A binder for this site has to cover a helical surface on which large hydrophobic side chains alternate with small alanines, while charged residues line the edges. The chemical problem is to bury the nonpolar parts without crowding them or leaving a polar group short of a partner. The target is an EscE/YscE/SsaE family type III secretion system needle protein co-chaperone from Candidatus Competibacteraceae, or possibly one domain of it.

Target sequence: MTSPQTAHCFPLEDELQADGQGVLRRLLLEDLSQQAAQIKRVLDGGVAPAEFERVYNLHNAINAAATVVEKVWQRFHPA

The starting design is a 73-residue minibinder that meets the target with helix 2, helix 3 and the loops near them.

Starting sequence: MSEFERQAEEIRELIKELRRRRKSPDQDDLVDAAEAFVDAFFDSAEEEDPRFKRAIEKALILIRIFLTMMASD

Predicted structure:
């Protein structure tokens, strides 16, 4: 059982609201960036044309998730 | 229905709620990005592909949590 990861998932709302320094935001964005980089490596390694569009769209979707993280964090931590 | 599909449908319901409330223009970009993710998820049908499963799972969790925070705000 991955206790630390489970604990973060359950209280994540409270941690994000308390994350005034942006430490949790940075961790989440770095994780998403790592996932996007892995998808980019699949694209760069070559895929069939039909698969390319789906994987490309998925890559864009992961970047959209990063946008969600950033925008919500800023909403709860306005400058 | 798979667990990922159930979470994606939950995100769609949160998107509808946020658009119905429409609190600020900043919300539009965020909600549009979440909808783009959900559309790509359902179009891909790739949730069992080990190359993408972790990325999809993490994005689903984060988007659902963040939209829930906005809907409760």
């Amino acid at each position: 059982m991955t206790s630390p990861q489970t604990a973060h998932c359950f209280p994540l709302e409270d941690e994000l609201q308390a994350d005034g320094q942006g430490v949790l935001r940075r961790l989440l964005l770095e994780d998403l960036s790592q996932q996007a980089a892995q998808i980019k490596r699949v694209l760069d390694g070559g895929v069939a044309p039909a698969e390319f569009e789906r994987v490309y769209n998925l890559h864009n979707a992961i970047n959209a998730a990063a946008t969600v993280v950033e925008k919500v964090w800023q909403r709860f931590h306005p400058a | 229905m798979s667990e990922f599909e159930r979470q994606a449908e939950e995100i769609r319901e949160l998107i509808k709620e946020l658009r119905r409330r429409r609190k600020s223009p900043d919300q539009d970009d965020l909600v549009d990005a979440a909808e783009a993710f959900v559309d790509a998820f359902f179009d891909s049908a790739e949730e069992e592909d080990p190359r993408f499963k972790r990325a999809i799972e993490k994005a689903l969790i984060l988007i659902r949590i963040f939209l829930t925070m906005m809907a409760s705000d």

Every structure here is a model, and every verdict on binding comes from a computed assessment of the interface, not from a measurement. Each trial makes one substitution in the reference, the highest-ranking design up to that point, and is compared with it.

## Trial 1: F37I

What happens when F37, in binder helix 2, becomes a branched isoleucine?

Result: Predicted binding is weaker, so the starting design remains the reference. The phenylalanine lies against target A61. Isoleucine reaches target A64 and A65 as well, but the binder moves, losing the contact from its L30 to target V72 and the salt bridge from its E46 to target R54. New contacts form elsewhere, but apparently do not pay for the rearrangement.

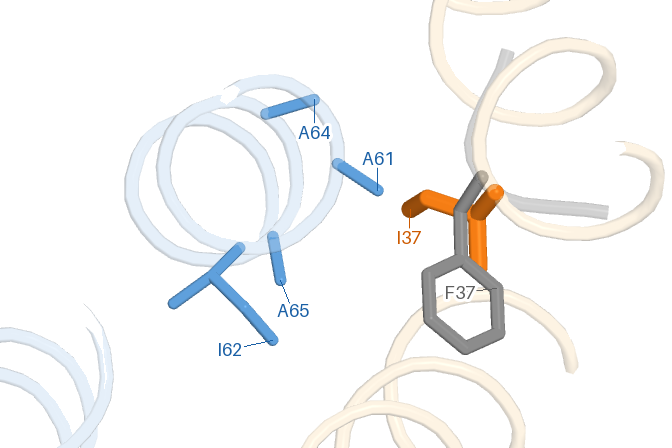
F37I beside target A61, I62, A64 and A65, with the old side chain in gray, the new one in orange and target residues in blue. Here and below, any dashes link polar atoms that lie close in one sampled model; the description keeps to bonds found in a majority of the models.

## Trial 2: L30I

How does the design respond when L30, earlier in helix 2, is exchanged for its isomer isoleucine?

Result: The substitution is predicted to improve binding, and L30I joins the reference. Leucine touches target V68, K71 and V72, whereas isoleucine keeps only K71 and V72. Branching closer to the backbone may suit the space beside the valine and the lysine's nonpolar stem, though the contacts alone do not explain the gain.

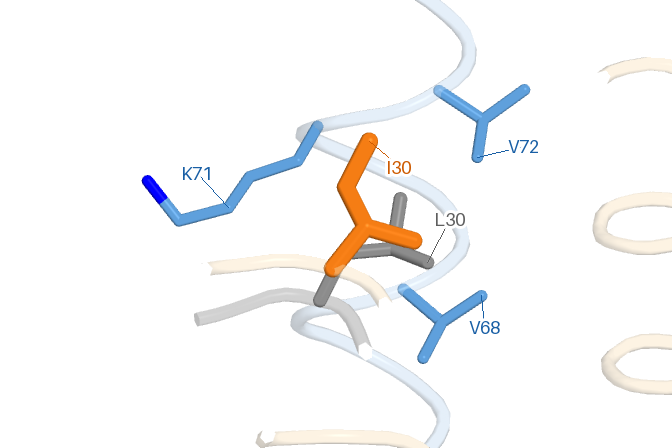
L30I with target V68, K71 and V72.

## Trial 3: R51Y

What follows if R51, in the binder loop before helix 3, becomes tyrosine?

Result: There is a large predicted loss, and R51 stays. Arginine forms a salt bridge with target E51, while tyrosine finds no lasting contact with the target. Binder D49 also lies near that glutamate, so removing the positive charge may both break an attraction and leave a repulsion unbalanced.

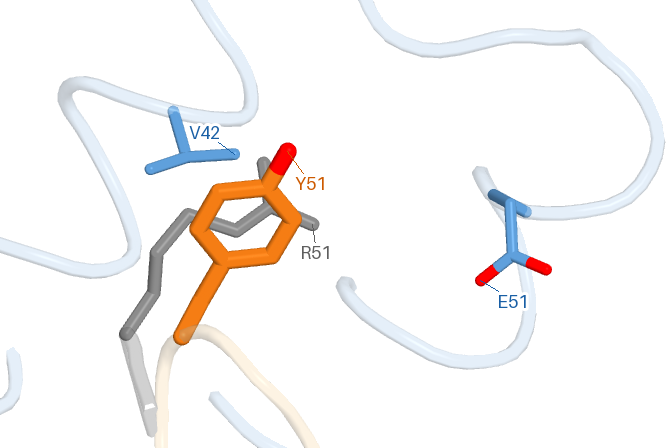
R51Y with target V42 and E51.

## Trial 4: F37I

With L30I now in place, how does F37I fare?

Result: It ranks far worse than the reference and is dropped. Isoleucine adds target A64 to the A61 contact, and the binder again settles differently. Despite some new contacts, binder D26 loses its salt bridge to target R75, and binder D29 and I30 leave target K71 and V72, respectively. A change of shape at position 37 seems to unseat the early part of helix 2.

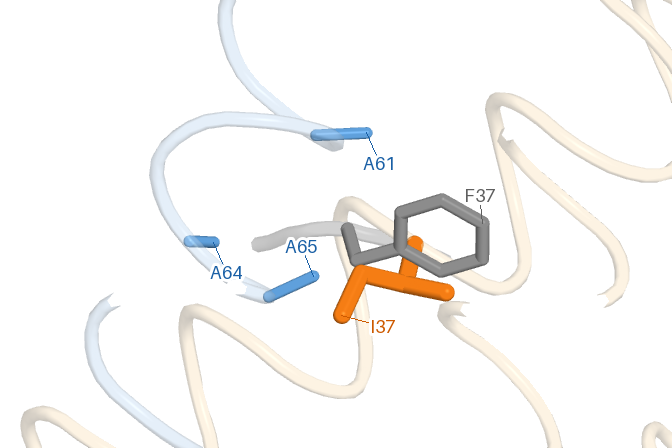
F37I in the L30I background, with target A61, A64 and A65.

## Trial 5: A59Q

What is the effect of replacing A59, in binder helix 3, with glutamine?

Result: Predicted binding is much weaker, so alanine is kept. It only grazes target I62 and A65. Glutamine makes fuller contact with I62, but binder A55 loses that same residue, binder L62 loses target L28, and the salt bridge from binder D26 to target R75 disappears. A longer, polar side chain probably crowds this nonpolar spot.

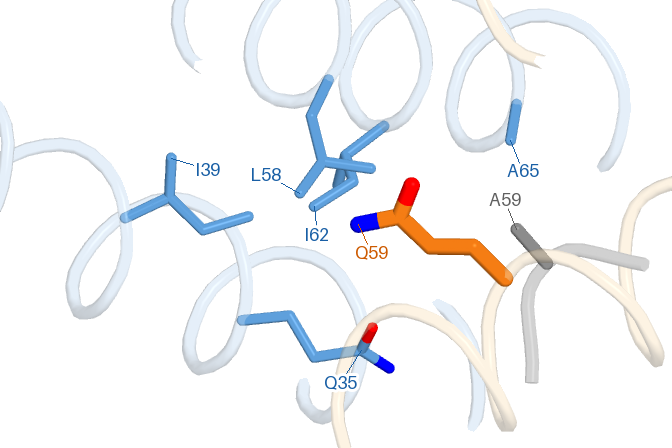
A59Q with target Q35, I39, L58, I62 and A65.

## Trial 6: F37Y

What does adding a hydroxyl to the ring of binder F37 do?

Result: F37Y is predicted to diminish binding sharply and is not adopted. Phenylalanine rests on target A61, but the tyrosine variant cannot be placed reliably on the target, so its contacts are unknown. One plausible reading is that the alanine-rich surface offers the hydroxyl neither room nor a hydrogen-bonding partner.

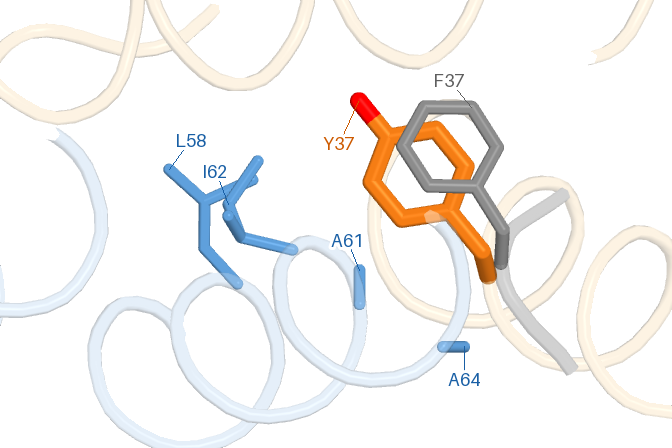
F37Y, with the variant laid onto the earlier design's pose, beside target L58, A61, I62 and A64.

## Trial 7: F66L

How does the interface take a leucine in place of F66, in binder helix 3?

Result: This is a predicted gain, and the reference now carries L30I and F66L. Leucine retains the ring's contacts with target V68, V69 and V72 but gives up L16. Binder F37 gains target A65, while binder A55, K58 and L62 each lose some packing. The smaller side chain may nest more easily among the valines, an inference that the contacts do not settle.

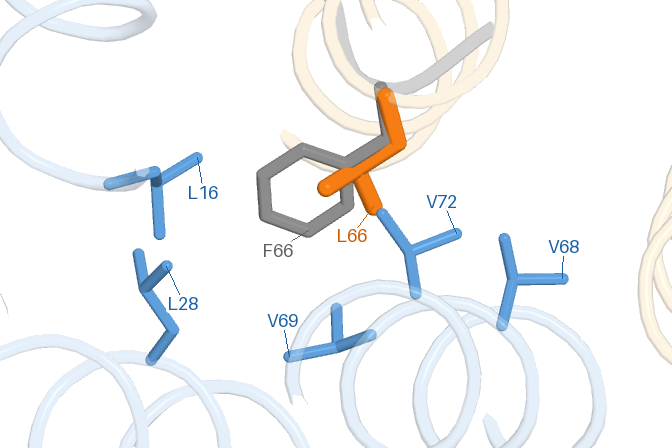
F66L with target L16, L28, V68, V69 and V72.

## Trial 8: I65E

What happens when I65, in binder helix 3, becomes a negatively charged glutamate?

Result: The substitution is predicted to impair binding, and I65 is retained. Isoleucine lies against target L12 and E13, whereas glutamate only brushes L12. Nearby, binder L66, M69 and M70 lose target V68, L16 and V72, respectively, although binder L62 and L66 pick up L12. Lost nonpolar packing is a likely cause, and repulsion from target E13 may add to it.

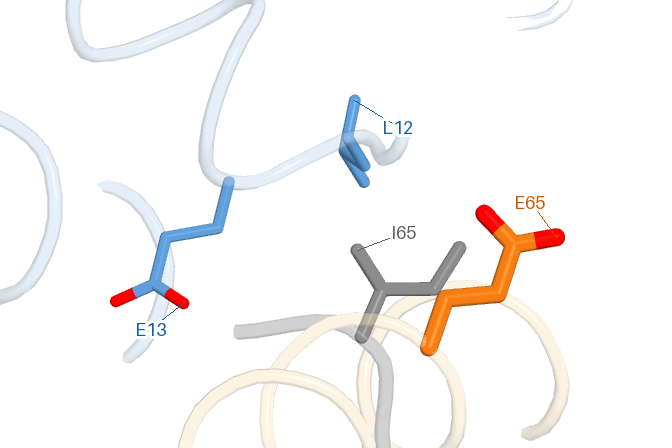
I65E with target L12 and E13.

## Trial 9: S44L

What comes of turning S44, late in binder helix 2, into leucine?

Result: The variant ranks worse, leaving the reference unchanged. Serine touches target R54, N57 and L58. Leucine keeps R54 and L58 but loses the asparagine. At this partly polar edge, extra hydrophobic bulk appears to be a poor trade for a small hydroxyl-bearing side chain.

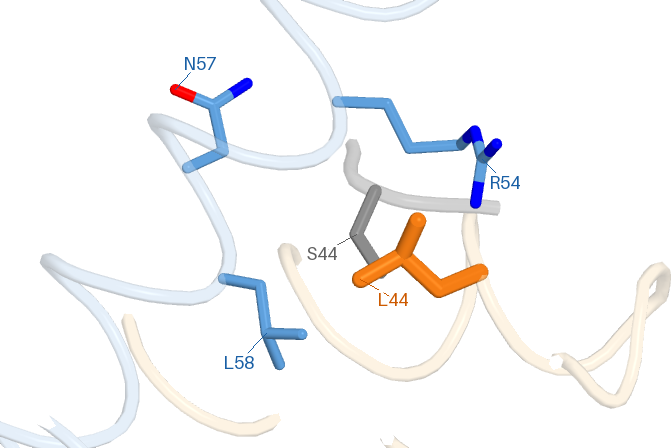
S44L with target R54, N57 and L58.

## Trial 10: M69A

How does shortening M69, near the end of binder helix 3, to alanine affect the design?

Result: Predicted binding is weaker, and methionine stays. Its long, flexible side chain spans target E13, L16 and F76, of which alanine reaches only E13. Its neighbour M70 on the binder also loses target V72 and R75. The methionine probably secures this end of the helix by covering hydrophobic groups that a methyl cannot reach.

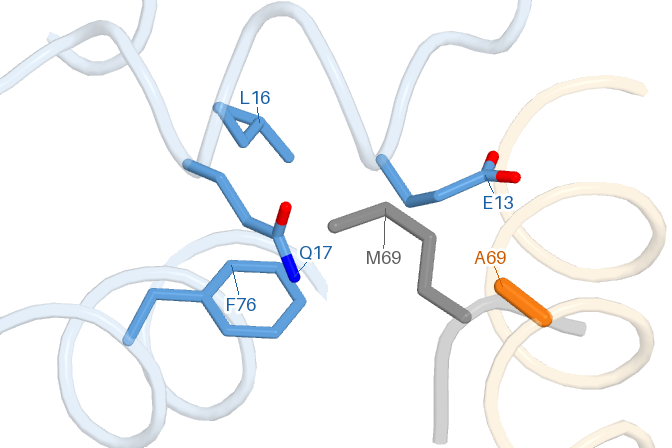
M69A with target E13, L16, Q17 and F76.

## Trial 11: F37M

What if binder F37 becomes methionine, which is nonpolar and flexible?

Result: F37M brings a predicted loss and is set aside. In this reference the ring covers target A61 and A65. Methionine keeps both and adds A64, and binder F41 gains target L58, A61 and I62, while binder A33 loses target T67. The added contacts do not account for the outcome; a rigid, flat ring may simply match the shallow alanine surface better.

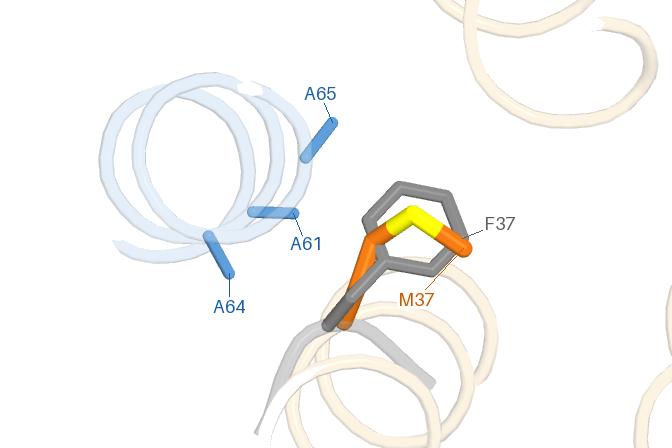
F37M with target A61, A64 and A65.

## Trial 12: F37I

How does F37I behave with both L30I and F66L present?

Result: Predicted binding is far weaker, so F37 remains. Isoleucine trades target A61 and A65 for A64, and the binder is displaced. Binder R51 gains a hydrogen bond to target Q38, but binder D26, D29 and I30 lose target R75, K71 and V72, as in trial 4. The recurring movement suggests that the ring helps set how helix 2 lies on the target.

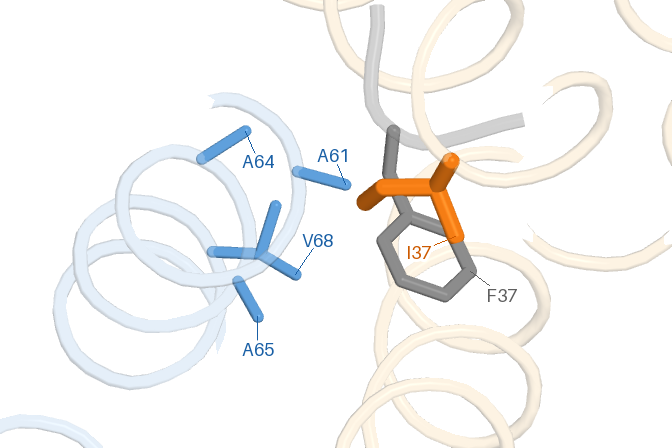
F37I in the L30I and F66L background, with target A61, A64, A65 and V68.

## Trial 13: I65L

What does the isomer leucine do in place of binder I65?

Result: It is predicted to diminish binding and is not kept. Like glutamate, leucine loses target E13 and makes only glancing contact with L12, and the same contacts from binder L66, M69 and M70 disappear. Since an uncharged replacement also costs predicted binding, charge cannot be the whole explanation at this position. Isoleucine's particular branching seems to matter.

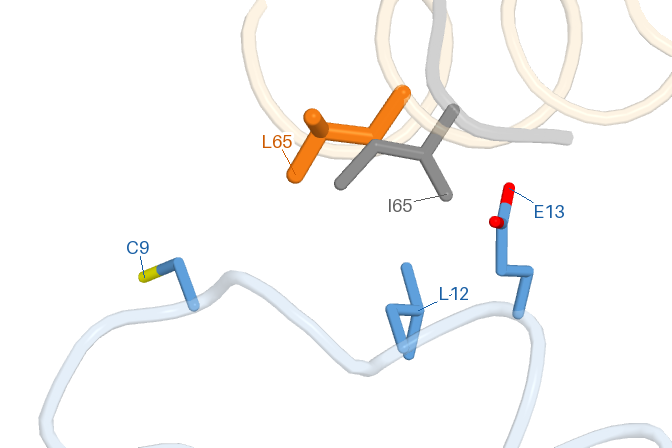
I65L with target C9, L12 and E13.

## Trial 14: A34I

What is the consequence of enlarging A34, in binder helix 2, to isoleucine?

Result: The design ranks far worse, and A34 is preserved. Alanine just reaches target V68, and isoleucine has an equally faint contact with target A64 instead. Binder D29, I30 and A33 lose target K71, V72 and T67, respectively, despite gains farther along the chain. The extra bulk probably pushes this stretch of helix away without finding a pocket of its own.

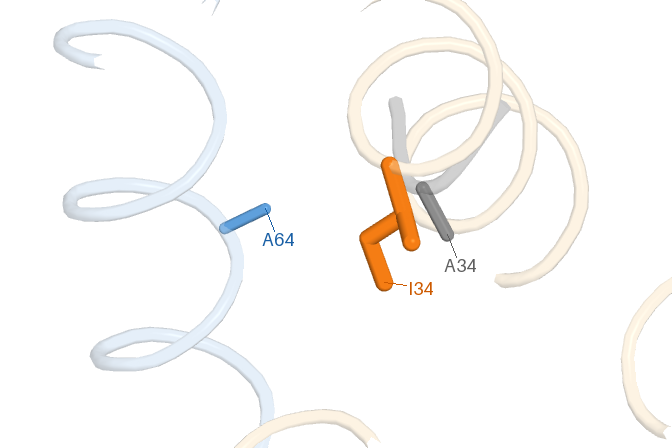
A34I beside target A64, with the old binder laid onto the new pose.

## Trial 15: I56F

How does the design fare when I56, early in binder helix 3, becomes phenylalanine?

Result: Predicted binding is essentially unchanged, so the reference keeps I56. The ring holds on to target L58 and extends to A61 and I62. Binder A33 gains target A64, but binder A40 loses target A61 and binder M70 loses target R75. There seems to be room for a larger hydrophobic group, with gains and losses roughly cancelling.

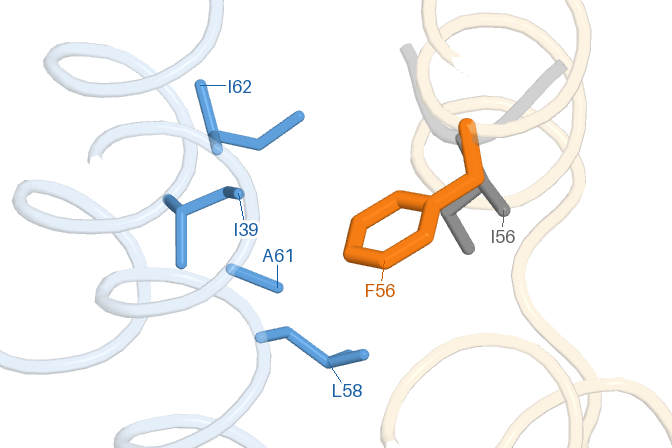
I56F with target I39, L58, A61 and I62.

## Trial 16: D26Y

What happens when D26, at the start of binder helix 2, becomes tyrosine?

Result: The predicted loss is large, and aspartate stays. Its salt bridge with target R75 gives way to simple contact between tyrosine and the arginine. Binder D29 gains a salt bridge to target K71, but binder M69 loses target L16 and binder M70 loses target V72 and R75. The original charge pair likely helps hold both helices against this end of the site.

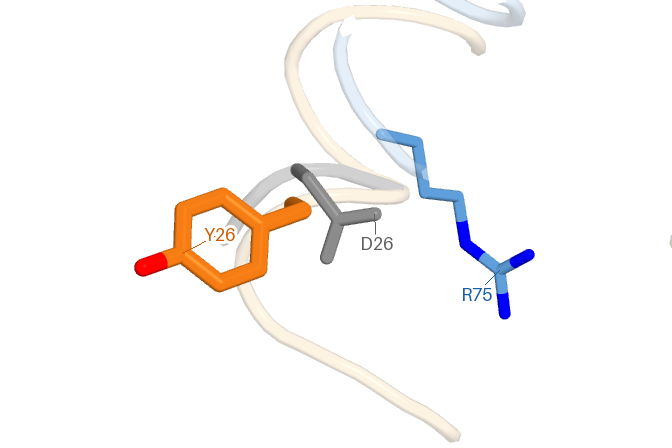
D26Y beside target R75, with the old binder laid onto the new pose.

## Trial 17: M70I

What is the effect of isoleucine in place of M70, at the end of binder helix 3?

Result: M70I is predicted to boost binding and enters the reference. Methionine touches target V72 and R75, while isoleucine touches only V72. A compact side chain may cover the valine with less loss of flexibility on binding, although the contacts give no direct reason for the gain.

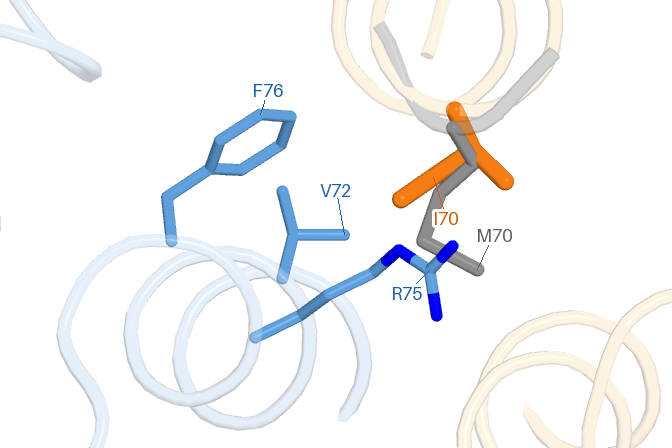
M70I with target V72, R75 and F76.

## Trial 18: S44A

What does removing the hydroxyl from binder S44 do?

Result: Predicted binding is weaker, so serine is retained. Alanine keeps target R54 and L58 but loses N57, just as leucine does. With both a larger and a smaller nonpolar residue ranking worse, the hydroxyl's fit beside the asparagine is the likely common factor, though no hydrogen bond is identified there.

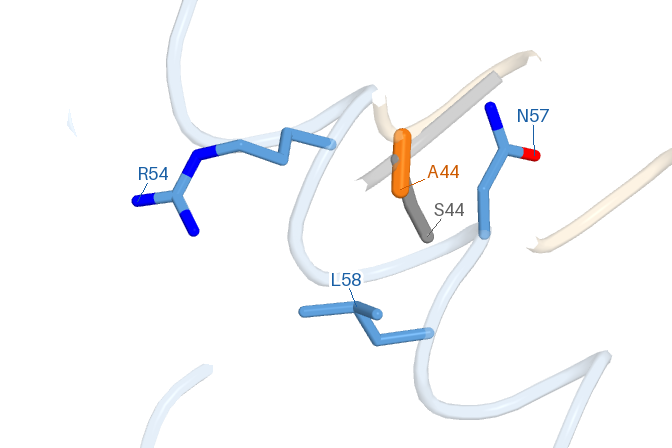
S44A with target R54, N57 and L58.

## The final design

The best design overall carries L30I, F66L and M70I. It ranks far better than the start, and its interface is predicted with confidence.

Final sequence: MSEFERQAEEIRELIKELRRRRKSPDQDDIVDAAEAFVDAFFDSAEEEDPRFKRAIEKALILIRILLTMIASD

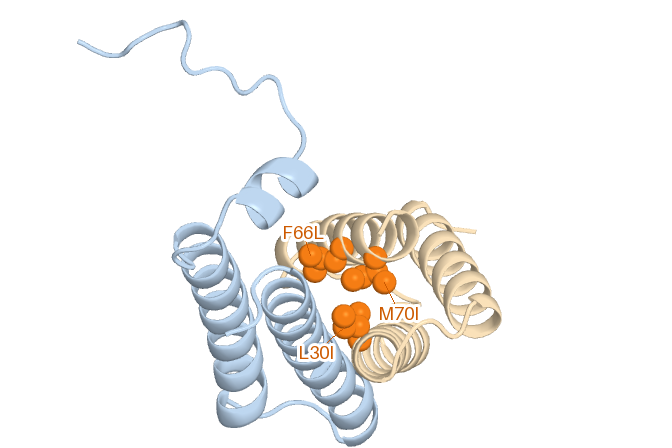
The whole final complex, with the target in pale blue, the binder in pale orange and the side chains that differ from the start as orange spheres.

## What this target wants

The predictions favor compact, branched hydrophobic side chains around target V68, V69 and V72, supplied by binder I30, L66 and I70. Each ranks better than its predecessor while touching less of the target, so fit seems to matter more than reach. Over target A61 and A65, they favor binder F37 above isoleucine, methionine or tyrosine. They also favor isoleucine at binder position 65, against target L12 and E13, and a long methionine at 69, reaching target L16 and F76. Binder position 56 accepts isoleucine or phenylalanine. Binder F52 and I63 contribute further hydrophobic contacts in the model but are untested.

At the edges, the predictions favor complementary charges, with binder D26 facing target R75 and binder R51 facing target E51, and a small polar serine at binder position 44 beside target N57. They disfavor exchanging either charge for tyrosine, making position 44 nonpolar, shortening M69, or putting bulk in place of binder A34 and A59, where the helices appear to need a close approach.